The target is the ferredoxin-type protein NapF from Gammaproteobacteria, or possibly one domain of it: MNRLENPARRRLFRGKLSHKPEQRLPWIISEAVFTSGCDQCQDCIKSCETQIIVLDEQGFPKIDFSKGECTFCQQCIQSCEKPLFKPQAQIDSGLETPWPVTLGINNKCLAKNEIYCRSCQDVCETRAITFRYQDTSIAKPELNLDDCTQCGACIATCPQDSLSFTFISEAANAR

The starting design was a minibinder of 65 residues: KKEELIKRIKKIYKKILKIMKIIFEKLTKKLSDEQKEIIRKKMIRLKRRIWAIYIKIIRRIRKLQ

The predicted pose of the binder on its target:
Amino acid sequence: MNRLENPARRRLFRGKLSHKPEQRLPWIISEAVFTSGCDQCQDCIKSCETQIIVLDEQGFPKIDFSKGECTFCQQCIQSCEKPLFKPQAQIDSGLETPWPVTLGINNKCLAKNEIYCRSCQDVCETRAITFRYQDTSIAKPELNLDDCTQCGACIATCPQDSLSFTFISEAANAR
Amino acid sequence: KKEELIKRIKKIYKKILKIMKIIFEKLTKKLSDEQKEIIRKKMIRLKRRIWAIYIKIIRRIRKLQ
Repeated sequence: MNRLENPARRRLFRGKLSHKPEQRLPWIISEAVFTSGCDQCQDCIKSCETQIIVLDEQGFPKIDFSKGECTFCQQCIQSCEKPLFKPQAQIDSGLETPWPVTLGINNKCLAKNEIYCRSCQDVCETRAITFRYQDTSIAKPELNLDDCTQCGACIATCPQDSLSFTFISEAANAR
Repeated sequence: KKEELIKRIKKIYKKILKIMKIIFEKLTKKLSDEQKEIIRKKMIRLKRRIWAIYIKIIRRIRKLQ
């Protein structure tokens, strides 16, 4: 039994287990392409107008939405000299989401605990987050993920950190 | 037809971004670094709104059939 599969094993043994995908730059081809092709030059970090790109434990760029939101300016893509991103035509089509993620709201949400809060609705420019009364004095959030641009502004502003993105492959574990 | 409309909307979107950059430079030319930063943050929020509108329009057009 000979495993010439060292790249994956090497990543597993270099530090904390990295089986969960990091949220990389928007519109990357794949995690594998990104981590194998990125030379860690940090030009994307320098170019990000909202300064939300940080380094993971291995020195690769990732997004930290606690620091702010993505404006989809694409400066990170334009500054990168490596072929890590989907073709510009696909990005411009509006059919490719920036990341393969879904937005969720956990039970720490103030409104879910009968405490008034609309912070995520207030920053959501597409109204992908709305609030509905259901025979209660406090309206509760509802998500229309088709309207979500994945900008992360709702994550940055949530006082309870109850909003997060989950990778679709992580959510679809049964495959 | 639909693809030509989408291309025209993309051109408008990019022109809006270019105009915003010009306006930012003009508005902030004689301002302090602190004042520039305040306006820059407001422009960033506006860029996010404009992107959201652009994508919503594109997706709506592609759903029409």

The site was largely made of loops. At one end lay the target's acidic Glu49, Glu69 and Glu125, next to an uncharged patch around Trp27, Thr71, Phe72, Thr149 and Cys151. At the other lay the target's stretch from Asp92 to Leu95. The binder met this surface mainly with its second helix, rich in arginine and lysine. All the structures and binding outcomes described here were computed, and none was measured.

Trial 1 put tryptophan in place of both Arg45 and Arg48 in the binder's second helix. Each arginine had formed a salt bridge with the target's Glu125. Arg48 had also paired with the target's Glu69, lain against Thr71 and Cys151, and hydrogen-bonded to the backbone of Val123. The variant scored far below the starting design, and no reliable binding pose emerged. Bulky neutral rings probably suited this acidic spot poorly, though either change could have been responsible.

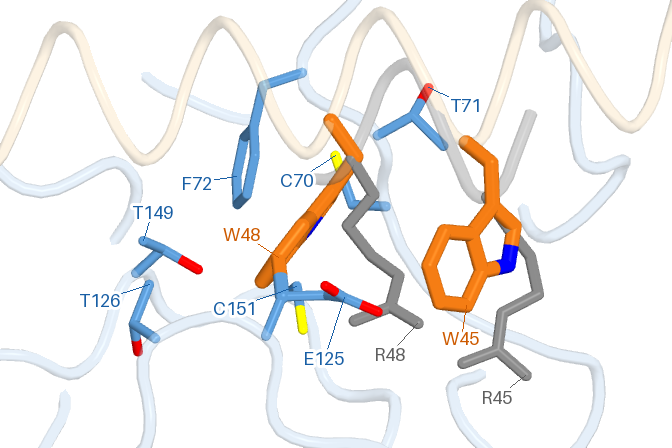
Tryptophan in place of Arg45 and Arg48 near the target's Thr71, Glu125 and Cys151, with old side chains gray, new ones orange and target residues blue. Each close-up shows one of several predicted models, with close polar atoms joined by dashes; some don't hold up in repeat predictions, and the text doesn't count them.

Trial 2 placed asparagine at Lys10 and Arg59, and threonine at Ala52. Lys10, in the first helix, had paired with the target's Asp92. Arg59 had hydrogen-bonded to the target backbone at Gly94 and Asp146, while Ala52 only grazed the target. The modelled interaction got weaker. All three new residues made only glancing contact, and although the binder's Lys14 took over the pairing with Asp92, its Arg40 and Lys47 lost their bonds to the target's Glu49. The asparagines may have lacked the necessary reach.

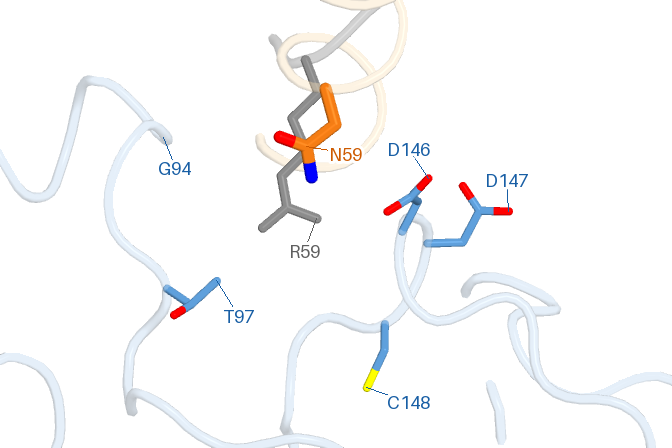
Asparagine in place of Arg59, with the target's Gly94, Asp146 and Asp147.

Trial 3 tried tyrosine in place of Lys10, the partner of the target's Asp92, and leucine in place of Trp51, which had rested on the target's Trp27, Phe72 and Thr149. This scored far below the start, and the complex could not be modelled with confidence. Losing an aromatic face, a charge pair or both could explain it.

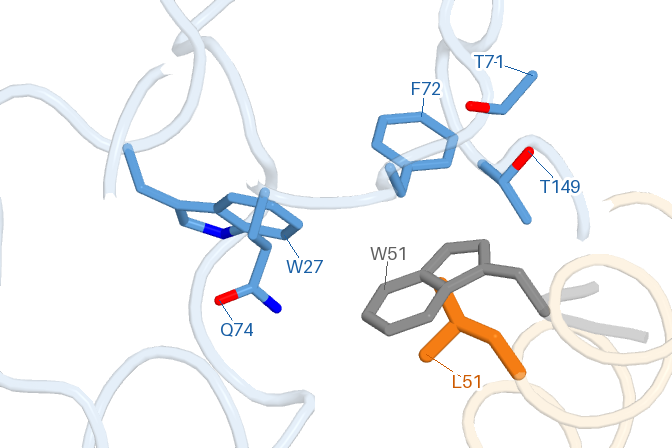
Leucine in place of Trp51, with the target's Trp27, Phe72 and Thr149.

Trial 4 combined arginine in place of Lys10, histidine in place of Arg49 and methionine in place of Ala52. Lys10 had bridged to the target's Asp92 and Arg49 to its Glu125, which Ala52 brushed. The modelled interaction became much weaker, with no dependable pose. Histidine is mostly uncharged and methionine needs more room than alanine, so either may have disturbed the fit near Glu125.

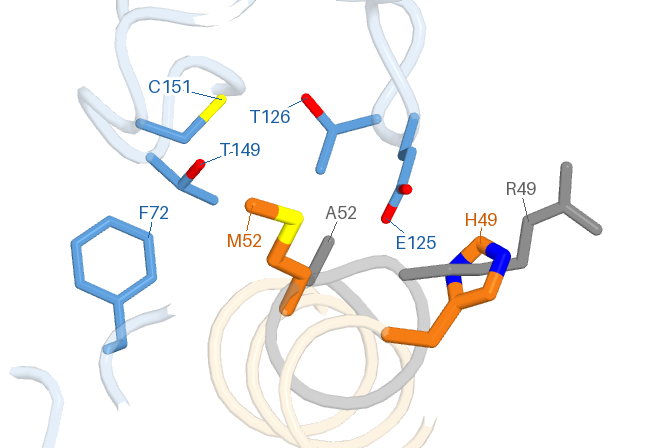
Methionine in place of Ala52 and histidine in place of Arg49, near the target's Glu125, Thr126 and Thr149.

Trial 5 introduced arginine in place of Lys41, which had no lasting target contact, and tyrosine in place of Trp51, on the target's uncharged patch. It scored above the start, and both changes were carried forward. Tyr51 kept the packing against the target's Phe72 and Thr149 but gave up Trp27, while Arg41 remained out of contact. A smaller aromatic ring may have fitted more easily, although neither change was tested alone.

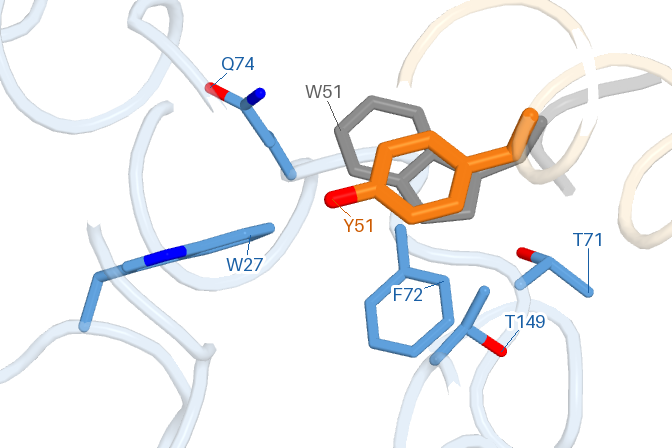
Tyrosine in place of Trp51, with the target's Trp27, Phe72 and Thr149.

In trial 6, asparagine stood in place of Arg48 and methionine in place of Tyr51. The arginine had paired with the target's Glu69 and lain across Thr71, Glu125 and Cys151, and the tyrosine had covered its Phe72 and Thr149. The result fell far below the best design so far, without a trustworthy pose. Short, polar asparagine probably offered too little packing surface, and methionine lacked a ring to lay against Phe72.

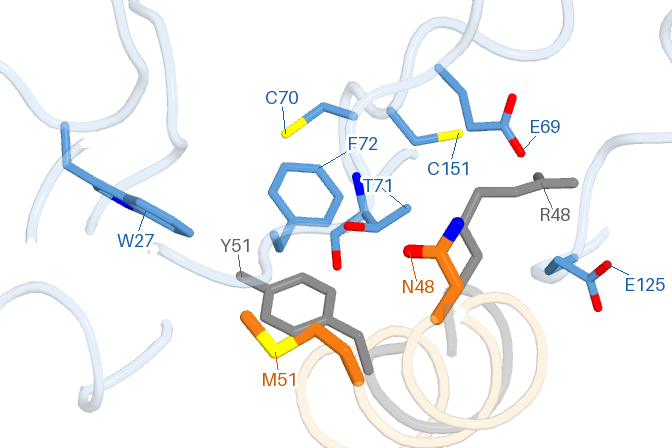
Asparagine in place of Arg48 and methionine in place of Tyr51, near the target's Glu69, Thr71 and Phe72.

Trial 7 put alanine in place of Ile44, which had pressed against the target's Thr50 and Glu69, and histidine in place of Tyr51, beside the target's Phe72 and Thr149. The modelled interaction weakened. Ala44 scarcely reached the target, His51 held on to Phe72 alone, and the binder's Arg40 and Arg45 lost their hydrogen bonds to the target backbone. The smaller side chains probably left the interface underfilled.

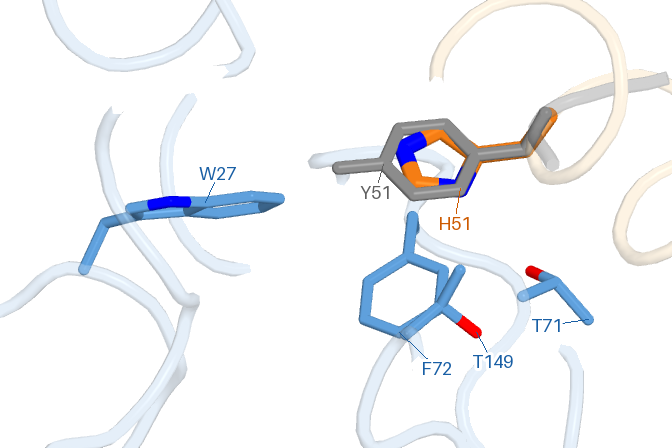
Histidine in place of Tyr51, with the target's Phe72 and Thr149.

Trial 8 made a single change, glutamine in place of Arg62. Near the end of the second helix, this arginine had touched the target's Ser93 and Leu95 and hydrogen-bonded to the Ser93 backbone. The variant scored far above the best design so far and replaced it. Gln62 preserved the hydrogen bond and the contact with Leu95, so the contacts do little to explain the gain. Perhaps a neutral donor served better where the arginine had no salt bridge to offset its charge.

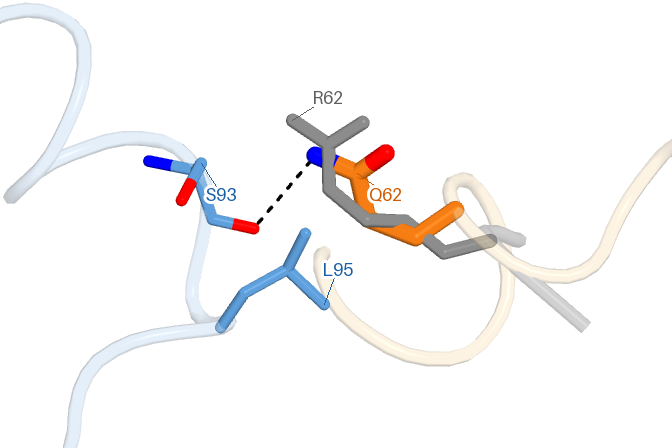
Glutamine in place of Arg62, with the target's Ser93 and Leu95.

Trial 9 used lysine in place of Arg40, which had hydrogen-bonded to the backbone of the target's Glu49, and proline in place of Arg49, a partner of the target's Glu125. The modelled interaction got far weaker. Lys40 found no stable contact, and Pro49 touched Glu125 without a salt bridge. The binder's Arg45 also lost its bridge to Glu125, though Arg48 gained one. Proline has no backbone NH to donate and may have distorted the helix.

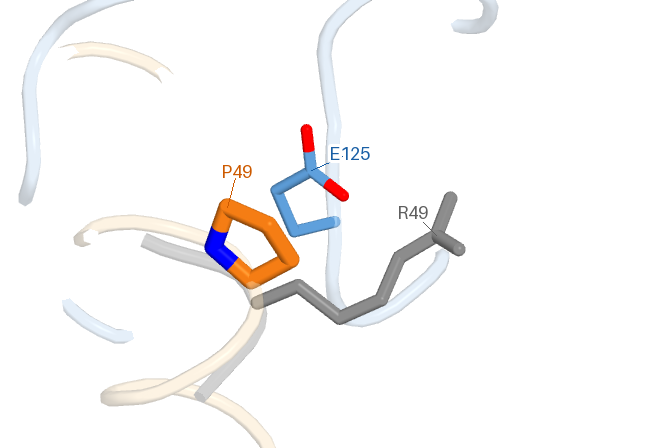
Proline in place of Arg49, with the target's Glu125.

Trial 10 tested lysine in place of Ile44, which had nestled among the target's Glu49, Thr50, Glu69 and Thr71. It scored far below the best design so far. Lys44 kept much of the packing and hydrogen-bonded to the Glu49 backbone, but it lost Glu69 and formed no salt bridge. Despite the acids nearby, this position seemed to need nonpolar bulk, consistent with the earlier alanine variant.

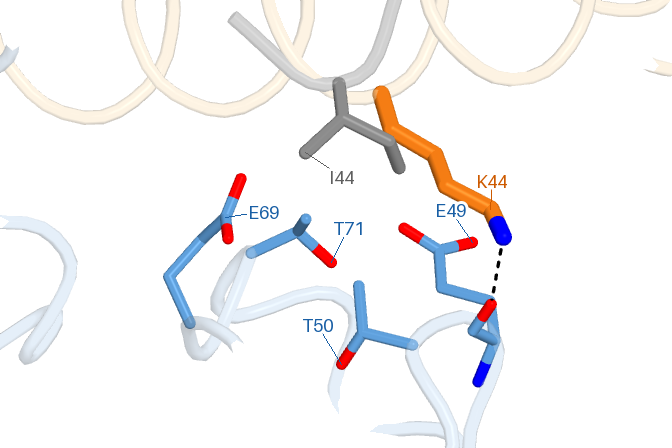
Lysine in place of Ile44, among the target's Glu49, Thr50, Glu69 and Thr71.

Trial 11 put valine in place of Arg49, which had paired with the target's Glu125, and aspartate in place of Gln62, which had bonded to the target's Ser93 backbone. A much weaker modelled interaction resulted. Val49 and Asp62 still touched the target's Glu125 and Leu95 respectively, but their polar bonds were gone. Aspartate cannot normally donate a hydrogen bond, and this pair of changes also reduced the binder's positive charge against an acidic surface, which probably hurt.

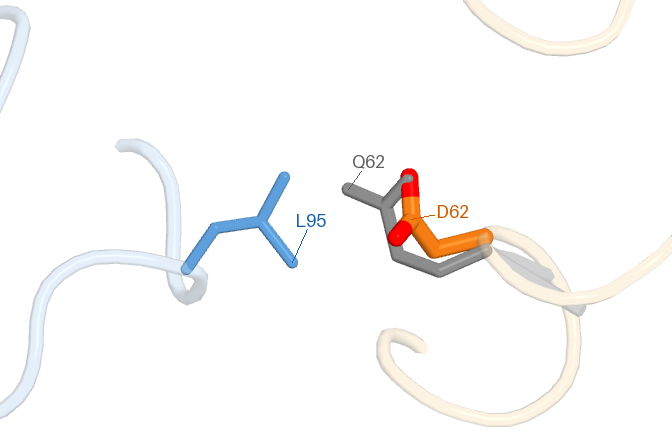
Aspartate in place of Gln62 by the target's Leu95, with the old binder laid onto the new pose.

Trial 12 brought asparagine in place of Tyr13, a first-helix residue that skimmed the target's Thr71 and Phe72, and serine in place of Ile58, which leaned on the target's Ser93. It scored about level with the best design so far and was not kept. Asn13 had no regular contact, Ser58 only a faint one, and Gln62 lost its hydrogen bond. New contacts from the binder's Ile6 and Tyr54 to the target's Asp92 may have compensated.

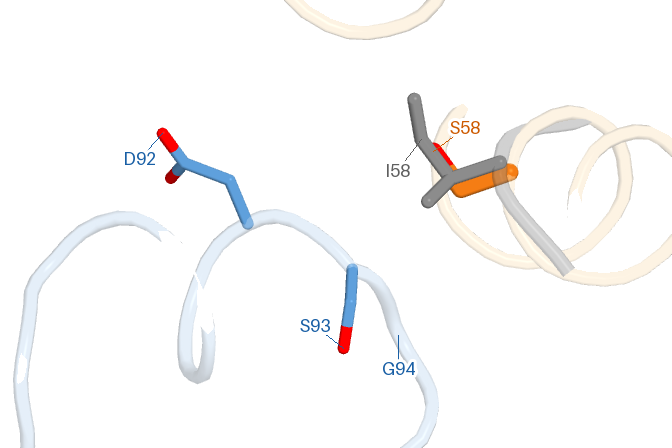
Serine in place of Ile58, with the target's Asp92, Ser93 and Gly94.

Trial 13 changed only Arg45, putting histidine in its place. The arginine had bridged to the target's Glu125 and hydrogen-bonded to the backbone of its Asp122. The modelled interaction became far weaker. His45 made no sustained contact, and the binder's Arg48 slipped off the target's Glu125 and Cys151. Together with the earlier tryptophan variant, this suggested that position 45 needed arginine's reach and charge.

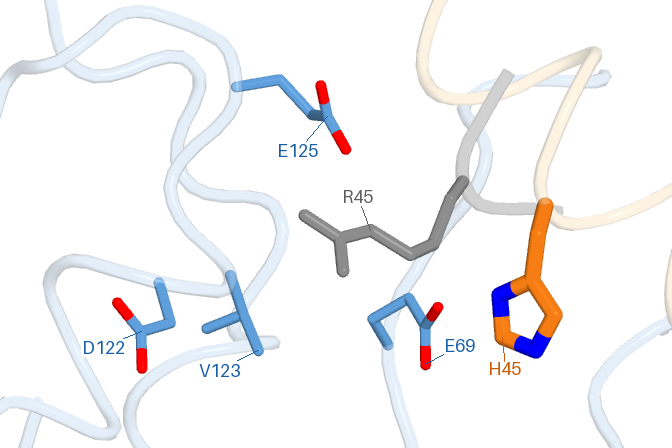
Histidine in place of Arg45, with the target's Asp122 and Glu125.

Trial 14 put methionine in place of Leu17, isoleucine in place of Arg48 and valine in place of Ile58. Leu17 had no persistent target contact, and Ile58 touched the target's Ser93. Arg48 had paired with the target's Glu69, bonded to the Val123 backbone and lain against Glu125 and Cys151. The variant scored above the best design so far, and all three changes were kept. Ile48 packed against the target's Glu69, Thr71 and Cys151, Val58 stayed on Ser93, and Met17 made no contact of note. The binder's Lys56 gained a salt bridge to the target's Asp147. Isoleucine may have filled a space too tight for tryptophan and poorly served by asparagine, but the credit could not be assigned to one change.

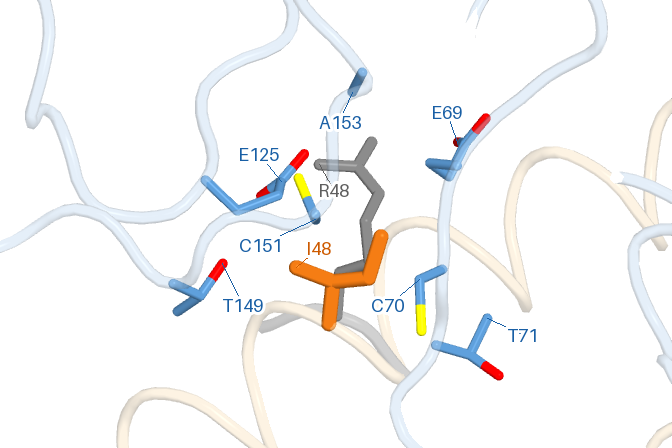
Isoleucine in place of Arg48, with the target's Glu69, Thr71 and Cys151.

Trial 15 tried aspartate in place of Lys21, alanine in place of Leu31 and phenylalanine in place of Tyr54. Of these, only Tyr54 had been touching the target, lightly, at Asp92. The modelled interaction was about unchanged, and the variant was set aside. Ala31 and Phe54 had no steady contacts, Asp21 came near the like-charged Glu49 of the target, and the Lys56 salt bridge disappeared. These effects were apparently minor.

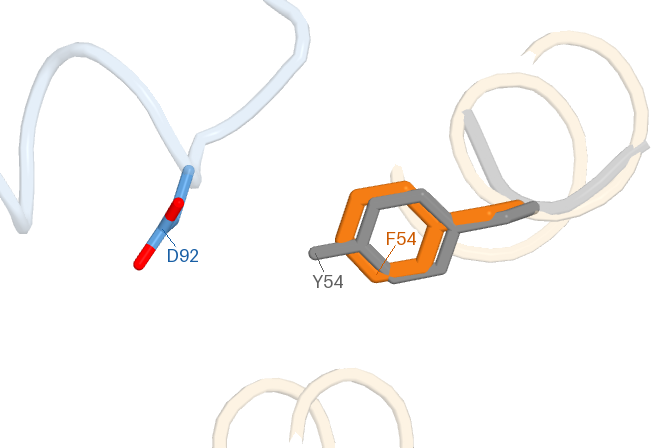
Phenylalanine in place of Tyr54, with the target's Asp92.

Trial 16 again put phenylalanine in place of Tyr54, at the fringe of the target's Asp92, now with serine in place of Lys1 and isoleucine in place of Met43, both out of contact. It scored much the same as the best design so far, which stayed. None of the new residues engaged the target, suggesting that the Tyr54 hydroxyl was dispensable.

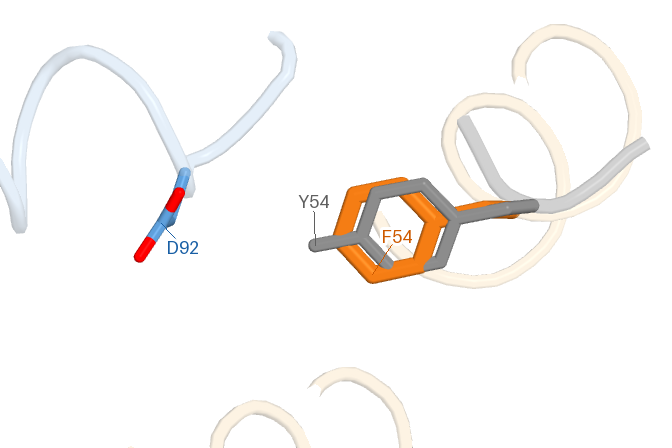
Phenylalanine in place of Tyr54, beside the target's Asp92.

Trial 17 placed histidine at Lys47 and Arg49, and tyrosine at Gln62. The first two had formed salt bridges with the target's Glu49 and Glu125 respectively, and Gln62 had bonded to the target's Ser93 backbone. The variant scored far below the best design so far. His47 touched the target's Thr71, His49 bonded to the Glu125 backbone, and Tyr62 lay on Ser93 without a hydrogen bond. The lost charge pairs probably mattered, even though the binder's Lys21 picked up the target's Glu49.

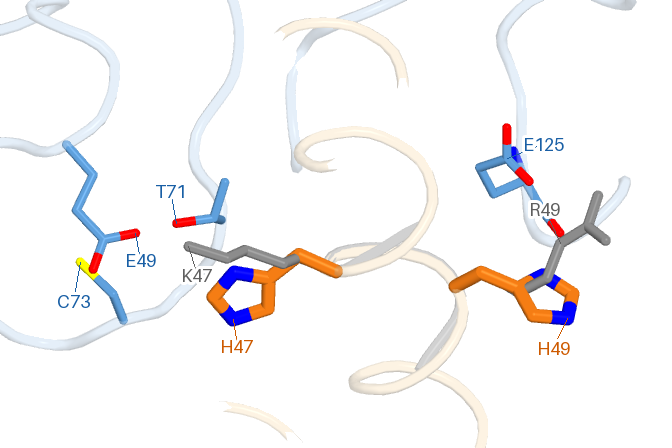
Histidine in place of Lys47 and Arg49, with the target's Glu49, Thr71 and Glu125.

The best design overall came from trial 14 and carried Met17, Arg41, Ile48, Tyr51, Val58 and Gln62. It scored far above the start, with a confidently predicted interface: KKEELIKRIKKIYKKIMKIMKIIFEKLTKKLSDEQKEIIRRKMIRLKIRIYAIYIKIVRRIQKLQ

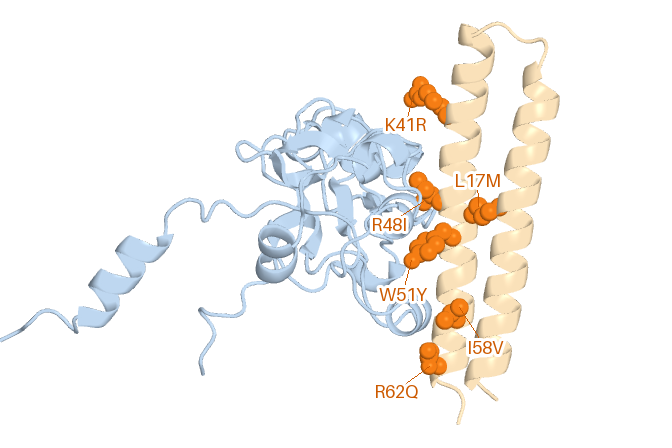
The final complex, with the target pale blue, the binder pale orange and side chains that differ from the start as orange spheres.

For this target, the predictions favored a helix with nonpolar packing flanked by long, positive side chains. The packing came from isoleucine at binder positions 44 and 48, against the target's Thr50, Glu69, Thr71 and Cys151, and tyrosine at 51, against its Phe72. Around them, the binder's Arg45 and Arg49 paired with the target's Glu125, Lys47 with Glu49, and Lys10 with Asp92, while Arg40 and Arg59 bonded to the target backbone. Position 62 did best with neutral glutamine beside the target's Ser93 and Leu95. Positions 54 and 58 appeared more tolerant.

The clearest things to avoid were lysine at 44 and histidine at 45, each tested alone. Changes made in combination also argued against removing the charge at 49, losing the aromatic ring at 51, and putting tryptophan or asparagine at 48. Positive charge was favored chiefly where it could reach an acidic partner, and nearby acids alone did not make a position suitable for it.